The target was a peptide methionine sulfoxide reductase from Flavobacteriaceae, or possibly one domain of it: MMLPYLNSIPEGFCKGFYNKTPYRITKQIFNKGKSGKIFAEASDGSDFISLNYYITKRGFLLKPCEMASEKVVHFLRNITLCNETLSRENHLQK

The starting binder was a nanobody of 117 residues, numbered here sequentially along the chain: EVQLVESGGGLVQTGGSLRLSCTASGSISSLDEMGWYRQVPGTQYELVAGITSSGRTYYEDSVKGRFTISRDNAKNTLYLQMNSLKPEDTGMYYCAGWYSSILFLSWGQGTQVTVSS

Predicted structure:
């Protein structure tokens, strides 16, 4: 279930680790929390992640920006935020 | 997309039990995962329990041993048995289903659970 992983990322700027690589992560929230954008870039420039998301009456929708769904899902499930001691990734076993 | 409708919420004393039901308008076997979320207004949604299409279950640490998720594919129904309820369990409980092919989490209108001291 993807929503807890998304919610663990704070609005604004943060740092994390993914595939043993530091990432710079930015989360923007729009429409009183009903939509947002996450952009993450590897500190060595080797990779990036870009997605939008939407919260509606019927559910939550995750939209990768011109990249594979699997890439975005794997990133969200497997990042470790640098100052996050209660990562929700450990509560969603897959 | 199936429509999900939660029921079974209510007011209960600390230490009590409730059983939540979630009825789907169609087959739930098409969902990659199902689960229960809860929210206190003004806070983020918290995943309470989930069940995969293969039947593997998982729980938030604070509810392990007290809550049991189950499903009946023939009835297109998801259940949450909640025992030893605490005031901290108070919130709106949502039944949710995950469609991995389109990255969509569908949820219902919610059912209120209130646990008094």
């Amino acid at each position: 279930m993807m929503l807890p992983y998304l919610n663990s990322i704070p609005e604004g700027f943060c740092k994390g680790f993914y595939n043993k690589t530091p990432y710079r992560i930015t989360k923007q929230i729009f429409n009183k929390g009903k939509s947002g954008k996450i952009f993450a870039e590897a500190s060595d420039g080797s990779d990036f992640i870009s997605l939008n998301y939407y919260i509606t009456k019927r559910g939550f929708l995750l939209k990768p920006c011109e990249m594979a769904s699997e890439k975005v899902v794997h990133f969200l499930r497997n990042i470790t935020l640098c100052n996050e001691t209660l990562s929700r990734e450990n509560h969603l076993q897959k | 997309e199936v429509q999900l409708v939660e029921s079974g919420g209510g007011l209960v004393q600390t230490g009590g039990s409730l059983r939540l039901s979630c009825t789907a308008s169609g087959s739930i076997s098409s969902l990659d995962e199902m689960g229960w979320y809860r929210q206190v207004p003004g806070t983020q949604y918290e995943l309470v329990a989930g069940i995969t299409s293969s039947g593997r279950t998982y729980y938030e640490d604070s509810v392990k041993g007290r809550f049991t998720i189950s499903r009946d594919n023939a009835k297109n129904t998801l259940y949450l048995q909640m025992n030893s309820l605490k005031p901290e369990d108070t919130g709106m409980y949502y039944c949710a289903g995950w469609y991995s092919s389109i990255l969509f989490l569908s949820w219902g209108q919610g059912t209120q659970v209130t646990v008094s001291s």

The site had two main parts: the target's N-terminal residues, Met1 to Pro4, and its strand from Gly59 to Leu62. The binder's CDR3 ran along that strand, forming backbone hydrogen bonds, while its framework residues Tyr37 and Leu47 lay against the N-terminal segment. Every structure and binding outcome here was a prediction, with no experimental measurement behind it.

## Candidate 1: position 105

According to the prediction, the p.Leu105Ile variant bound far worse than the starting design. In CDR3, Leu105 had packed against the target's Met1 and Phe60 and shared a backbone hydrogen bond with Phe60. Isoleucine yielded no reliable complex. It is just as greasy as leucine but branches nearer the backbone, so shape may have been the problem. The starting design stayed the current lead.

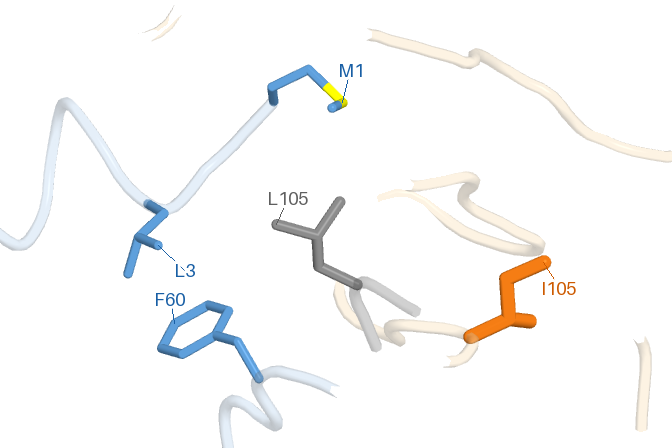
The p.Leu105Ile variant laid onto the earlier pose, with the old side chain gray, the new one orange, and target Met1, Leu3 and Phe60 blue. These views use one predicted model apiece and draw its polar contacts as dashes; the description keeps to bonds found in a majority of the models.

## Candidate 2: position 35

With p.Gly35Ala, predicted binding suffered badly. Gly35, in CDR1, had only grazed the target's Met1, yet adding one methyl group left the binder without a dependable placement. Glycine may have mattered for the space it left open.

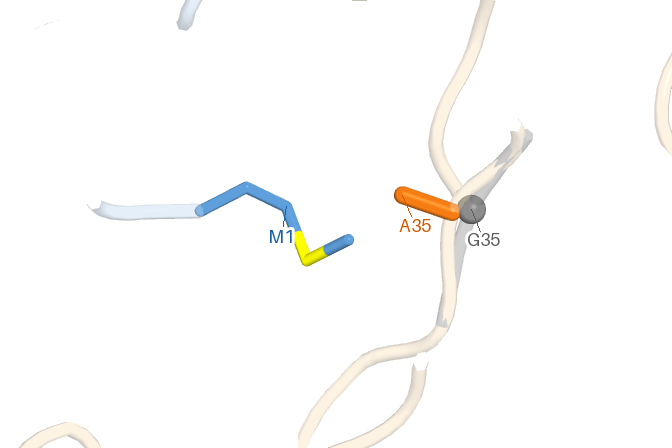
The p.Gly35Ala variant superimposed on the earlier pose, near target Met1.

## Candidate 3: position 96

The mutation p.Ala96Trp made computed binding much weaker. Ala96, at the base of CDR3, had lain just within reach of the target's Met1. With tryptophan, no convincing complex emerged, perhaps because the large indole could not fit where a methyl group had been.

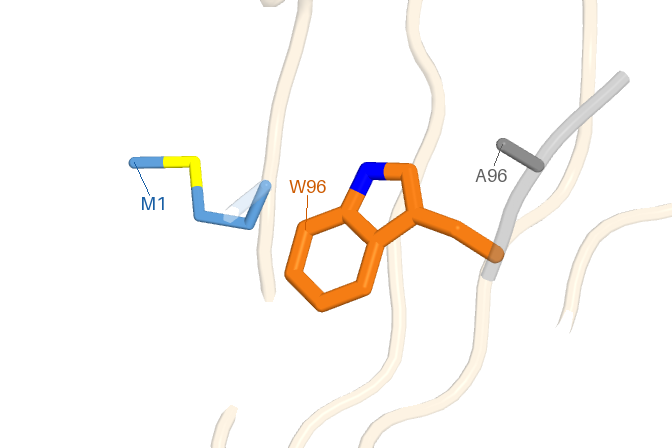
A close view of p.Ala96Trp with target Met1.

## Candidate 4: position 33

For p.Glu33Ser, the predicted verdict was a heavy loss. Glu33, in CDR1, had hydrogen-bonded to the backbone of the target's Met1, and the serine variant had no trustworthy pose. Serine can form hydrogen bonds too, but it is uncharged and was probably too short to reach.

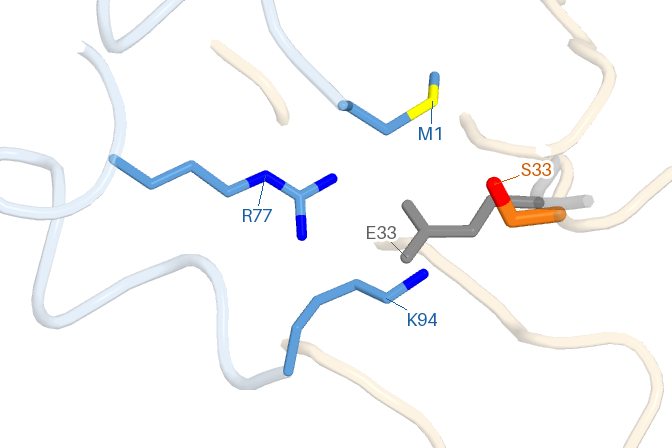
The p.Glu33Ser variant placed on the earlier pose, with target Met1, Arg77 and Lys94.

## Candidate 5: position 96

The p.Ala96Ile variant was predicted to bind far worse than the current lead. Alanine's faint contact with the target's Met1 gave way to an uncertain binding mode. Isoleucine is much smaller than tryptophan, so even moderate growth seemed too much here.

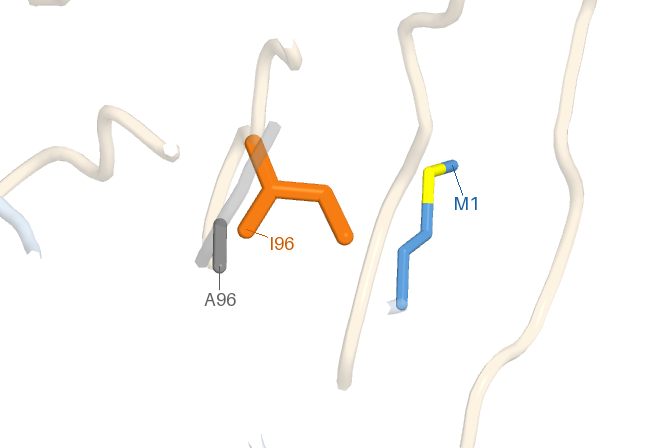
Target Met1 beside the p.Ala96Ile mutation.

## Candidate 6: position 102

With p.Ile102Arg, modelled binding fell sharply. Ile102, in CDR3, had brushed the target's Leu61 and Leu62, and the arginine variant could not be placed reliably. A long, charged side chain may have unsettled the loop next to its pairing with the target strand, although such light contacts offered little evidence.

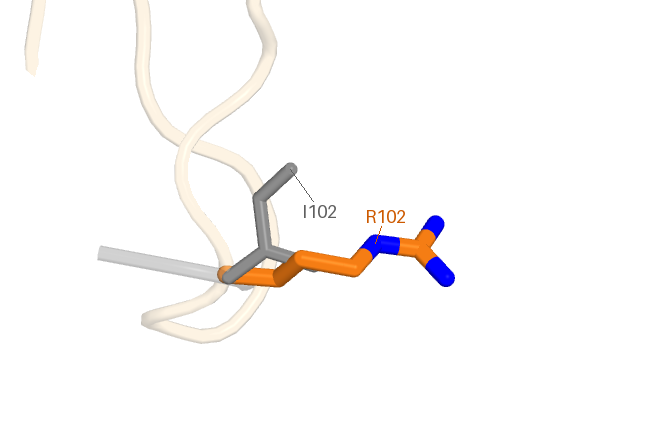
The p.Ile102Arg mutation, with no target residue close enough to draw.

## Candidate 7: position 33

The mutation p.Glu33Asn weakened predicted binding greatly. In place of glutamate's hydrogen bond to the target's Met1 backbone, there was again no credible complex. Asparagine, like serine, is polar but shorter and neutral. The position seemed to need glutamate's reach, its charge or both.

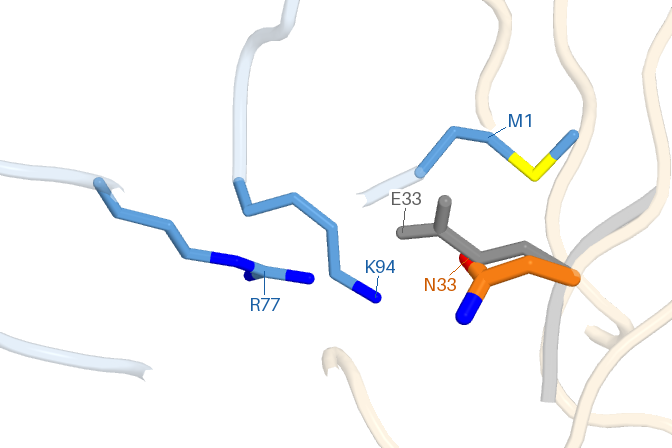
The p.Glu33Asn variant overlaid on the earlier pose, with target Met1, Arg77 and Lys94.

## Candidate 8: position 56

The computed verdict on p.Arg56Tyr was a large loss. Arg56, in CDR2, had made no lasting contact with the target, yet exchanging its flexible, charged side chain for an aromatic ring left the pose uncertain. The contacts did not explain this.

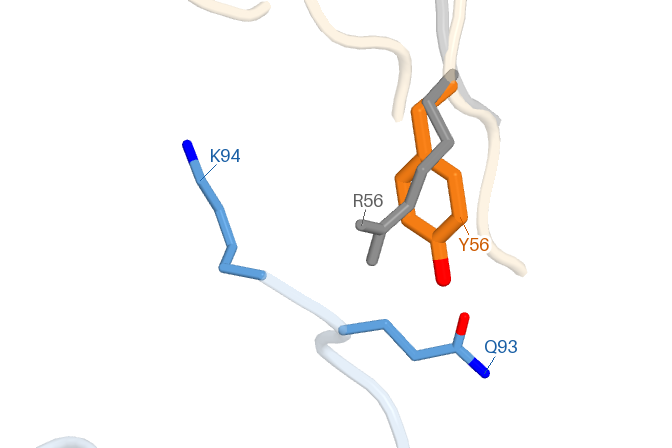
The p.Arg56Tyr variant set on the earlier pose, near target Gln93 and Lys94.

## Candidate 9: position 96

In the prediction, the p.Ala96Phe variant bound much more poorly than the current lead. Where alanine had skimmed the target's Met1, phenylalanine gave no dependable complex. Three larger hydrophobic residues had now fared alike, suggesting a lack of room, either against the target or within the nanobody itself.

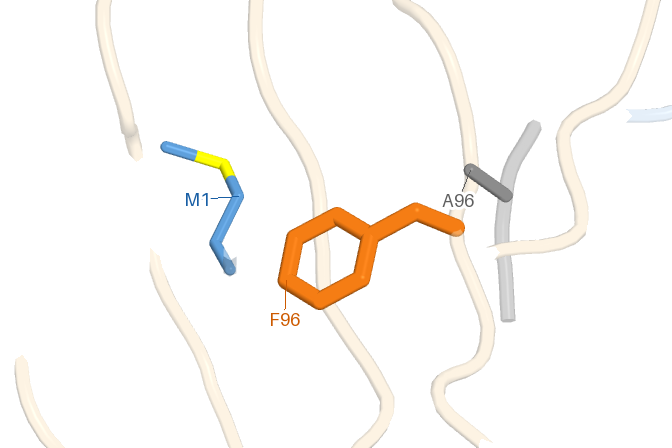
A close view of p.Ala96Phe and target Met1.

## Candidate 10: position 103

As for p.Leu103Ile, predicted binding suffered severely. Leu103, in CDR3, had shared a backbone hydrogen bond with the target's Leu62 and nestled against Leu62, Pro64, Ser69 and Val73. The isoleucine variant found no convincing placement. As at position 105, moving the branch toward the backbone may have spoiled a close fit.

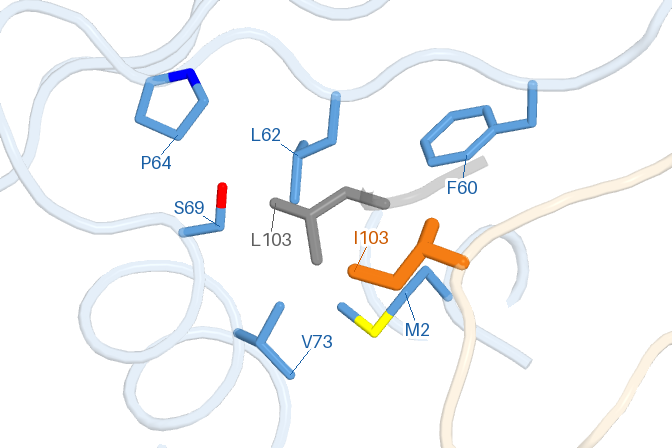
The p.Leu103Ile mutation among target Met2, Phe60, Leu62, Pro64, Ser69 and Val73.

## Candidate 11: position 59

The mutation p.Tyr59Pro made modelled binding far weaker. The binder's Tyr59, in CDR2, had no consistent contact with the target, and with proline the whole pose became doubtful. Proline lacks a backbone amide hydrogen and restricts the chain, so it may have distorted the nanobody's own strand.

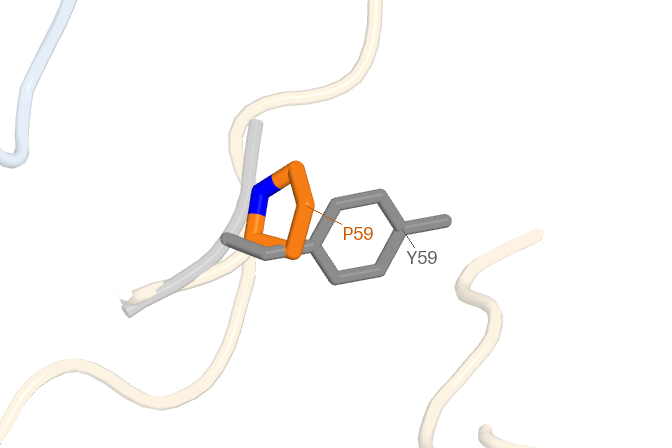
The p.Tyr59Pro variant laid onto the earlier pose, with no target residue near enough to show.

## Candidate 12: position 59

For p.Tyr59Ser, the predicted verdict was a gain. Neither tyrosine nor serine held a contact with the target. Elsewhere, the binder's Tyr45 gained a backbone hydrogen bond to the target's Asn7 and stopped packing against Leu3. Any benefit was presumably indirect, and serine, unlike proline, preserved an ordinary backbone. This variant became the current lead.

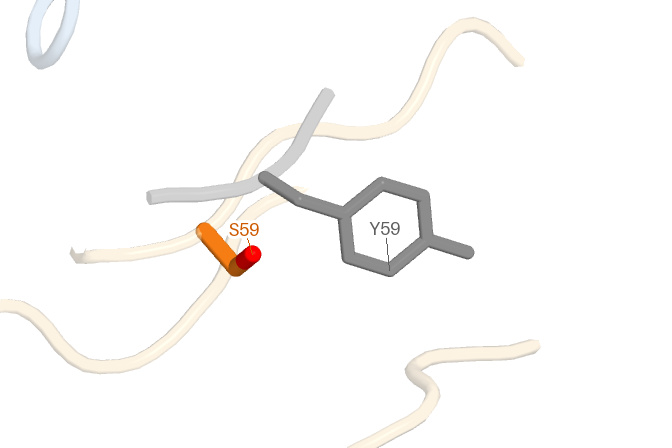
The p.Tyr59Ser mutation, with no target residue within drawing range.

## Candidate 13: position 52

According to the prediction, the p.Thr52Glu variant bound far worse than the current lead, which now carried Ser59. Thr52, in CDR2, had not engaged the target steadily, and glutamate gave no reliable complex. The new side chain was longer and charged, but no contact pointed to a cause.

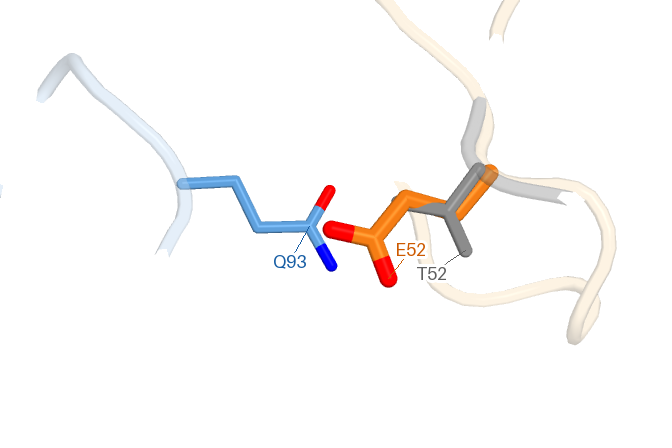
The p.Thr52Glu variant superimposed on the earlier pose, near target Gln93.

## Candidate 14: position 52

With p.Thr52Gln, computed binding dropped steeply. Glutamine, like the original threonine, made no persistent contact with the target. Because glutamine is neutral, charge alone could not account for both losses at this position. The short threonine may have helped to hold CDR2 in shape.

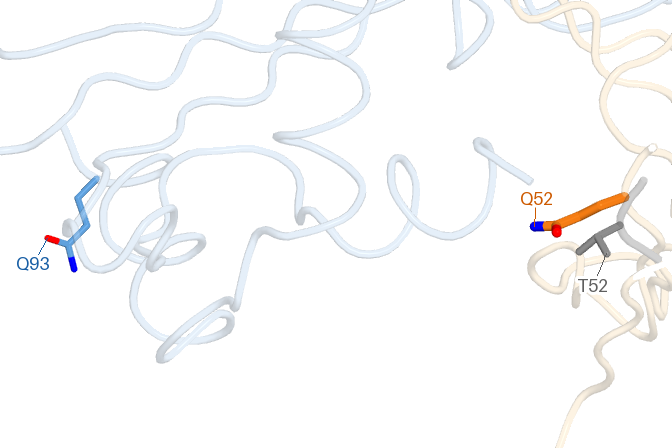
A close view of p.Thr52Gln with target Gln93.

## Candidate 15: position 105

The mutation p.Leu105Glu made predicted binding stronger. In the current lead, Leu105 had packed against the target's Met1, Leu3 and Phe60. Glutamate gave up Leu3 but kept the other two, along with the backbone hydrogen bond to Phe60, and it added a hydrogen bond to the backbone of Met2. Its methylene groups could apparently do much of leucine's packing while its carboxylate reached a polar partner.

Elsewhere, the binder's Leu47 picked up packing against Met1. Its Tyr45 and Trp107 lost hydrogen bonds to the target's Asn7 and Lys57, respectively, and Leu103 lost contact with Val73. The variant, carrying Ser59 and Glu105, became the current lead.

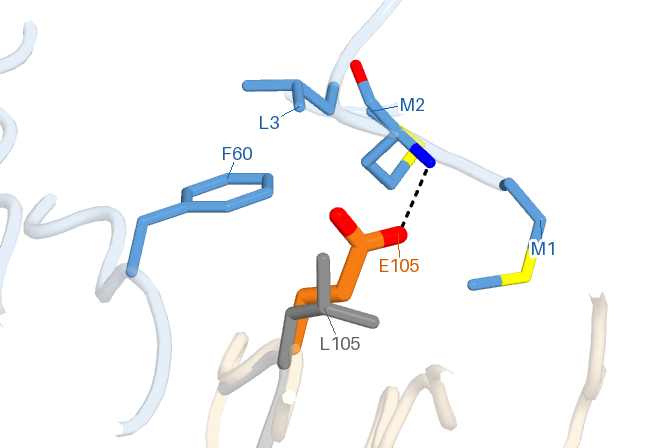
The p.Leu105Glu mutation with target Met1, Met2, Leu3 and Phe60.

## Candidate 16: position 99

The modelled verdict on p.Tyr99Ser was an improvement. This CDR3 position had no sustained contact with the target before or after, and no contacts changed elsewhere to explain the result. Removing the ring may have let the loop settle more easily. Ser99 joined Ser59 and Glu105 in the current lead.

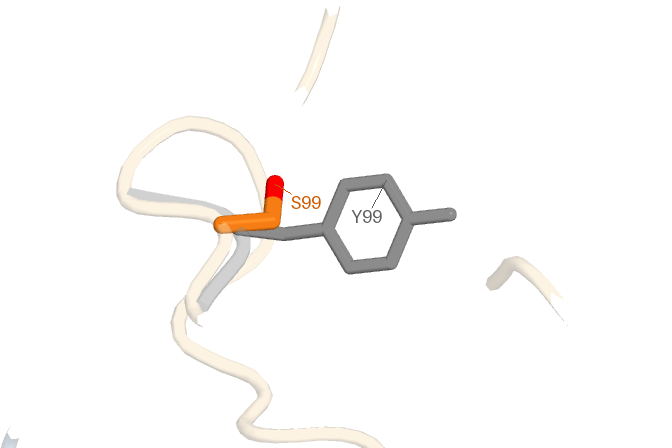
The p.Tyr99Ser mutation, with no target residue close enough to appear.

## Candidate 17: position 97

The p.Gly97Phe variant was predicted to bind far worse than the current lead. At this CDR3 position, glycine and phenylalanine each made only glancing contact with the target's Met1, so the ring added no substantial packing. Its bulk, or the loss of glycine's backbone freedom, may have strained the loop.

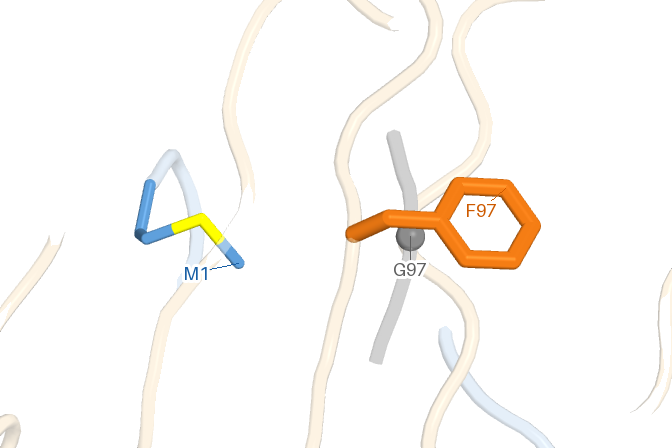
Target Met1 beside the p.Gly97Phe mutation.

## Candidate 18: position 105

With p.Glu105Phe, predicted binding suffered greatly. Phenylalanine kept the packing and backbone hydrogen bond with the target's Phe60 and reached Leu3, but it lost the Met1 packing and the hydrogen bond to Met2. The binder's Trp107 regained its bond to the Lys57 backbone, while Leu47 lost contact with Pro4. Taken with the isoleucine and leucine results, this suggested that a slim side chain with a polar tip suited the position better than hydrophobic bulk.

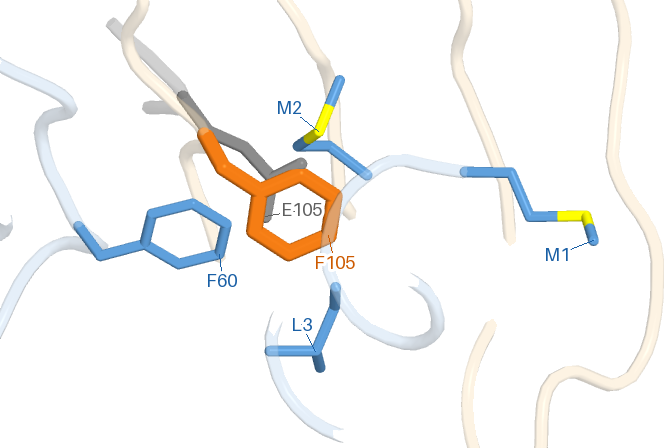
The p.Glu105Phe mutation among target Met1, Met2, Leu3 and Phe60.

## The overall best design

The best design was candidate 16, carrying p.Tyr59Ser, p.Tyr99Ser and p.Leu105Glu: EVQLVESGGGLVQTGGSLRLSCTASGSISSLDEMGWYRQVPGTQYELVAGITSSGRTYSEDSVKGRFTISRDNAKNTLYLQMNSLKPEDTGMYYCAGWSSSILFESWGQGTQVTVSS

It was predicted to bind far better than the starting design, and its interface was modelled with confidence. Of the three mutated residues, only Glu105 held contacts with the target.

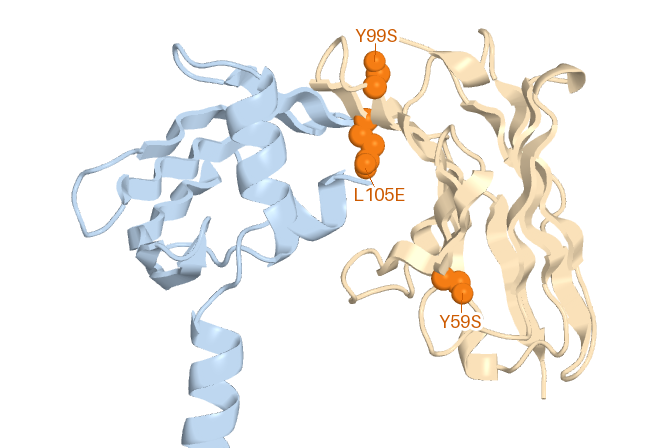
The whole final complex, with the target pale blue, the binder pale orange and the side chains that differ from the start as orange spheres.

## What this target wanted

The predictions favored a binder that paired with the target's strand while enclosing its N-terminus. The binder's Leu103, Glu105 and Trp107 made backbone hydrogen bonds with the target's Leu62, Phe60 and Arg58, respectively. Hydrophobic side chains supplied much of the packing: Trp98, Leu103, Phe104 and Trp107 around the strand, and Tyr37 and Leu47 against the N-terminal segment. Of these, only Leu103 was varied, and leucine was preferred to its isomer.

Glutamate was the favored residue at binder positions 33 and 105, where it could both pack against the target's Met1 and reach the backbone of Met1 or Met2. In the final model, Glu33 also formed a salt bridge with the target's Arg77. The binder's Glu1 paired with Arg58, and its Tyr58 hydrogen-bonded to the Met1 backbone.

Away from direct contact, the predictions favored serine at binder positions 59 and 99 and keeping Thr52, Arg56 and Ile102, for reasons that remained unclear. They argued against shorter, neutral residues at 33, isoleucine at 103 or 105, phenylalanine at 105 and proline at 59. They also argued against enlarging Gly35, Ala96 or Gly97: these small residues lay close to the target's Met1, but every larger replacement tried came with much weaker predicted binding.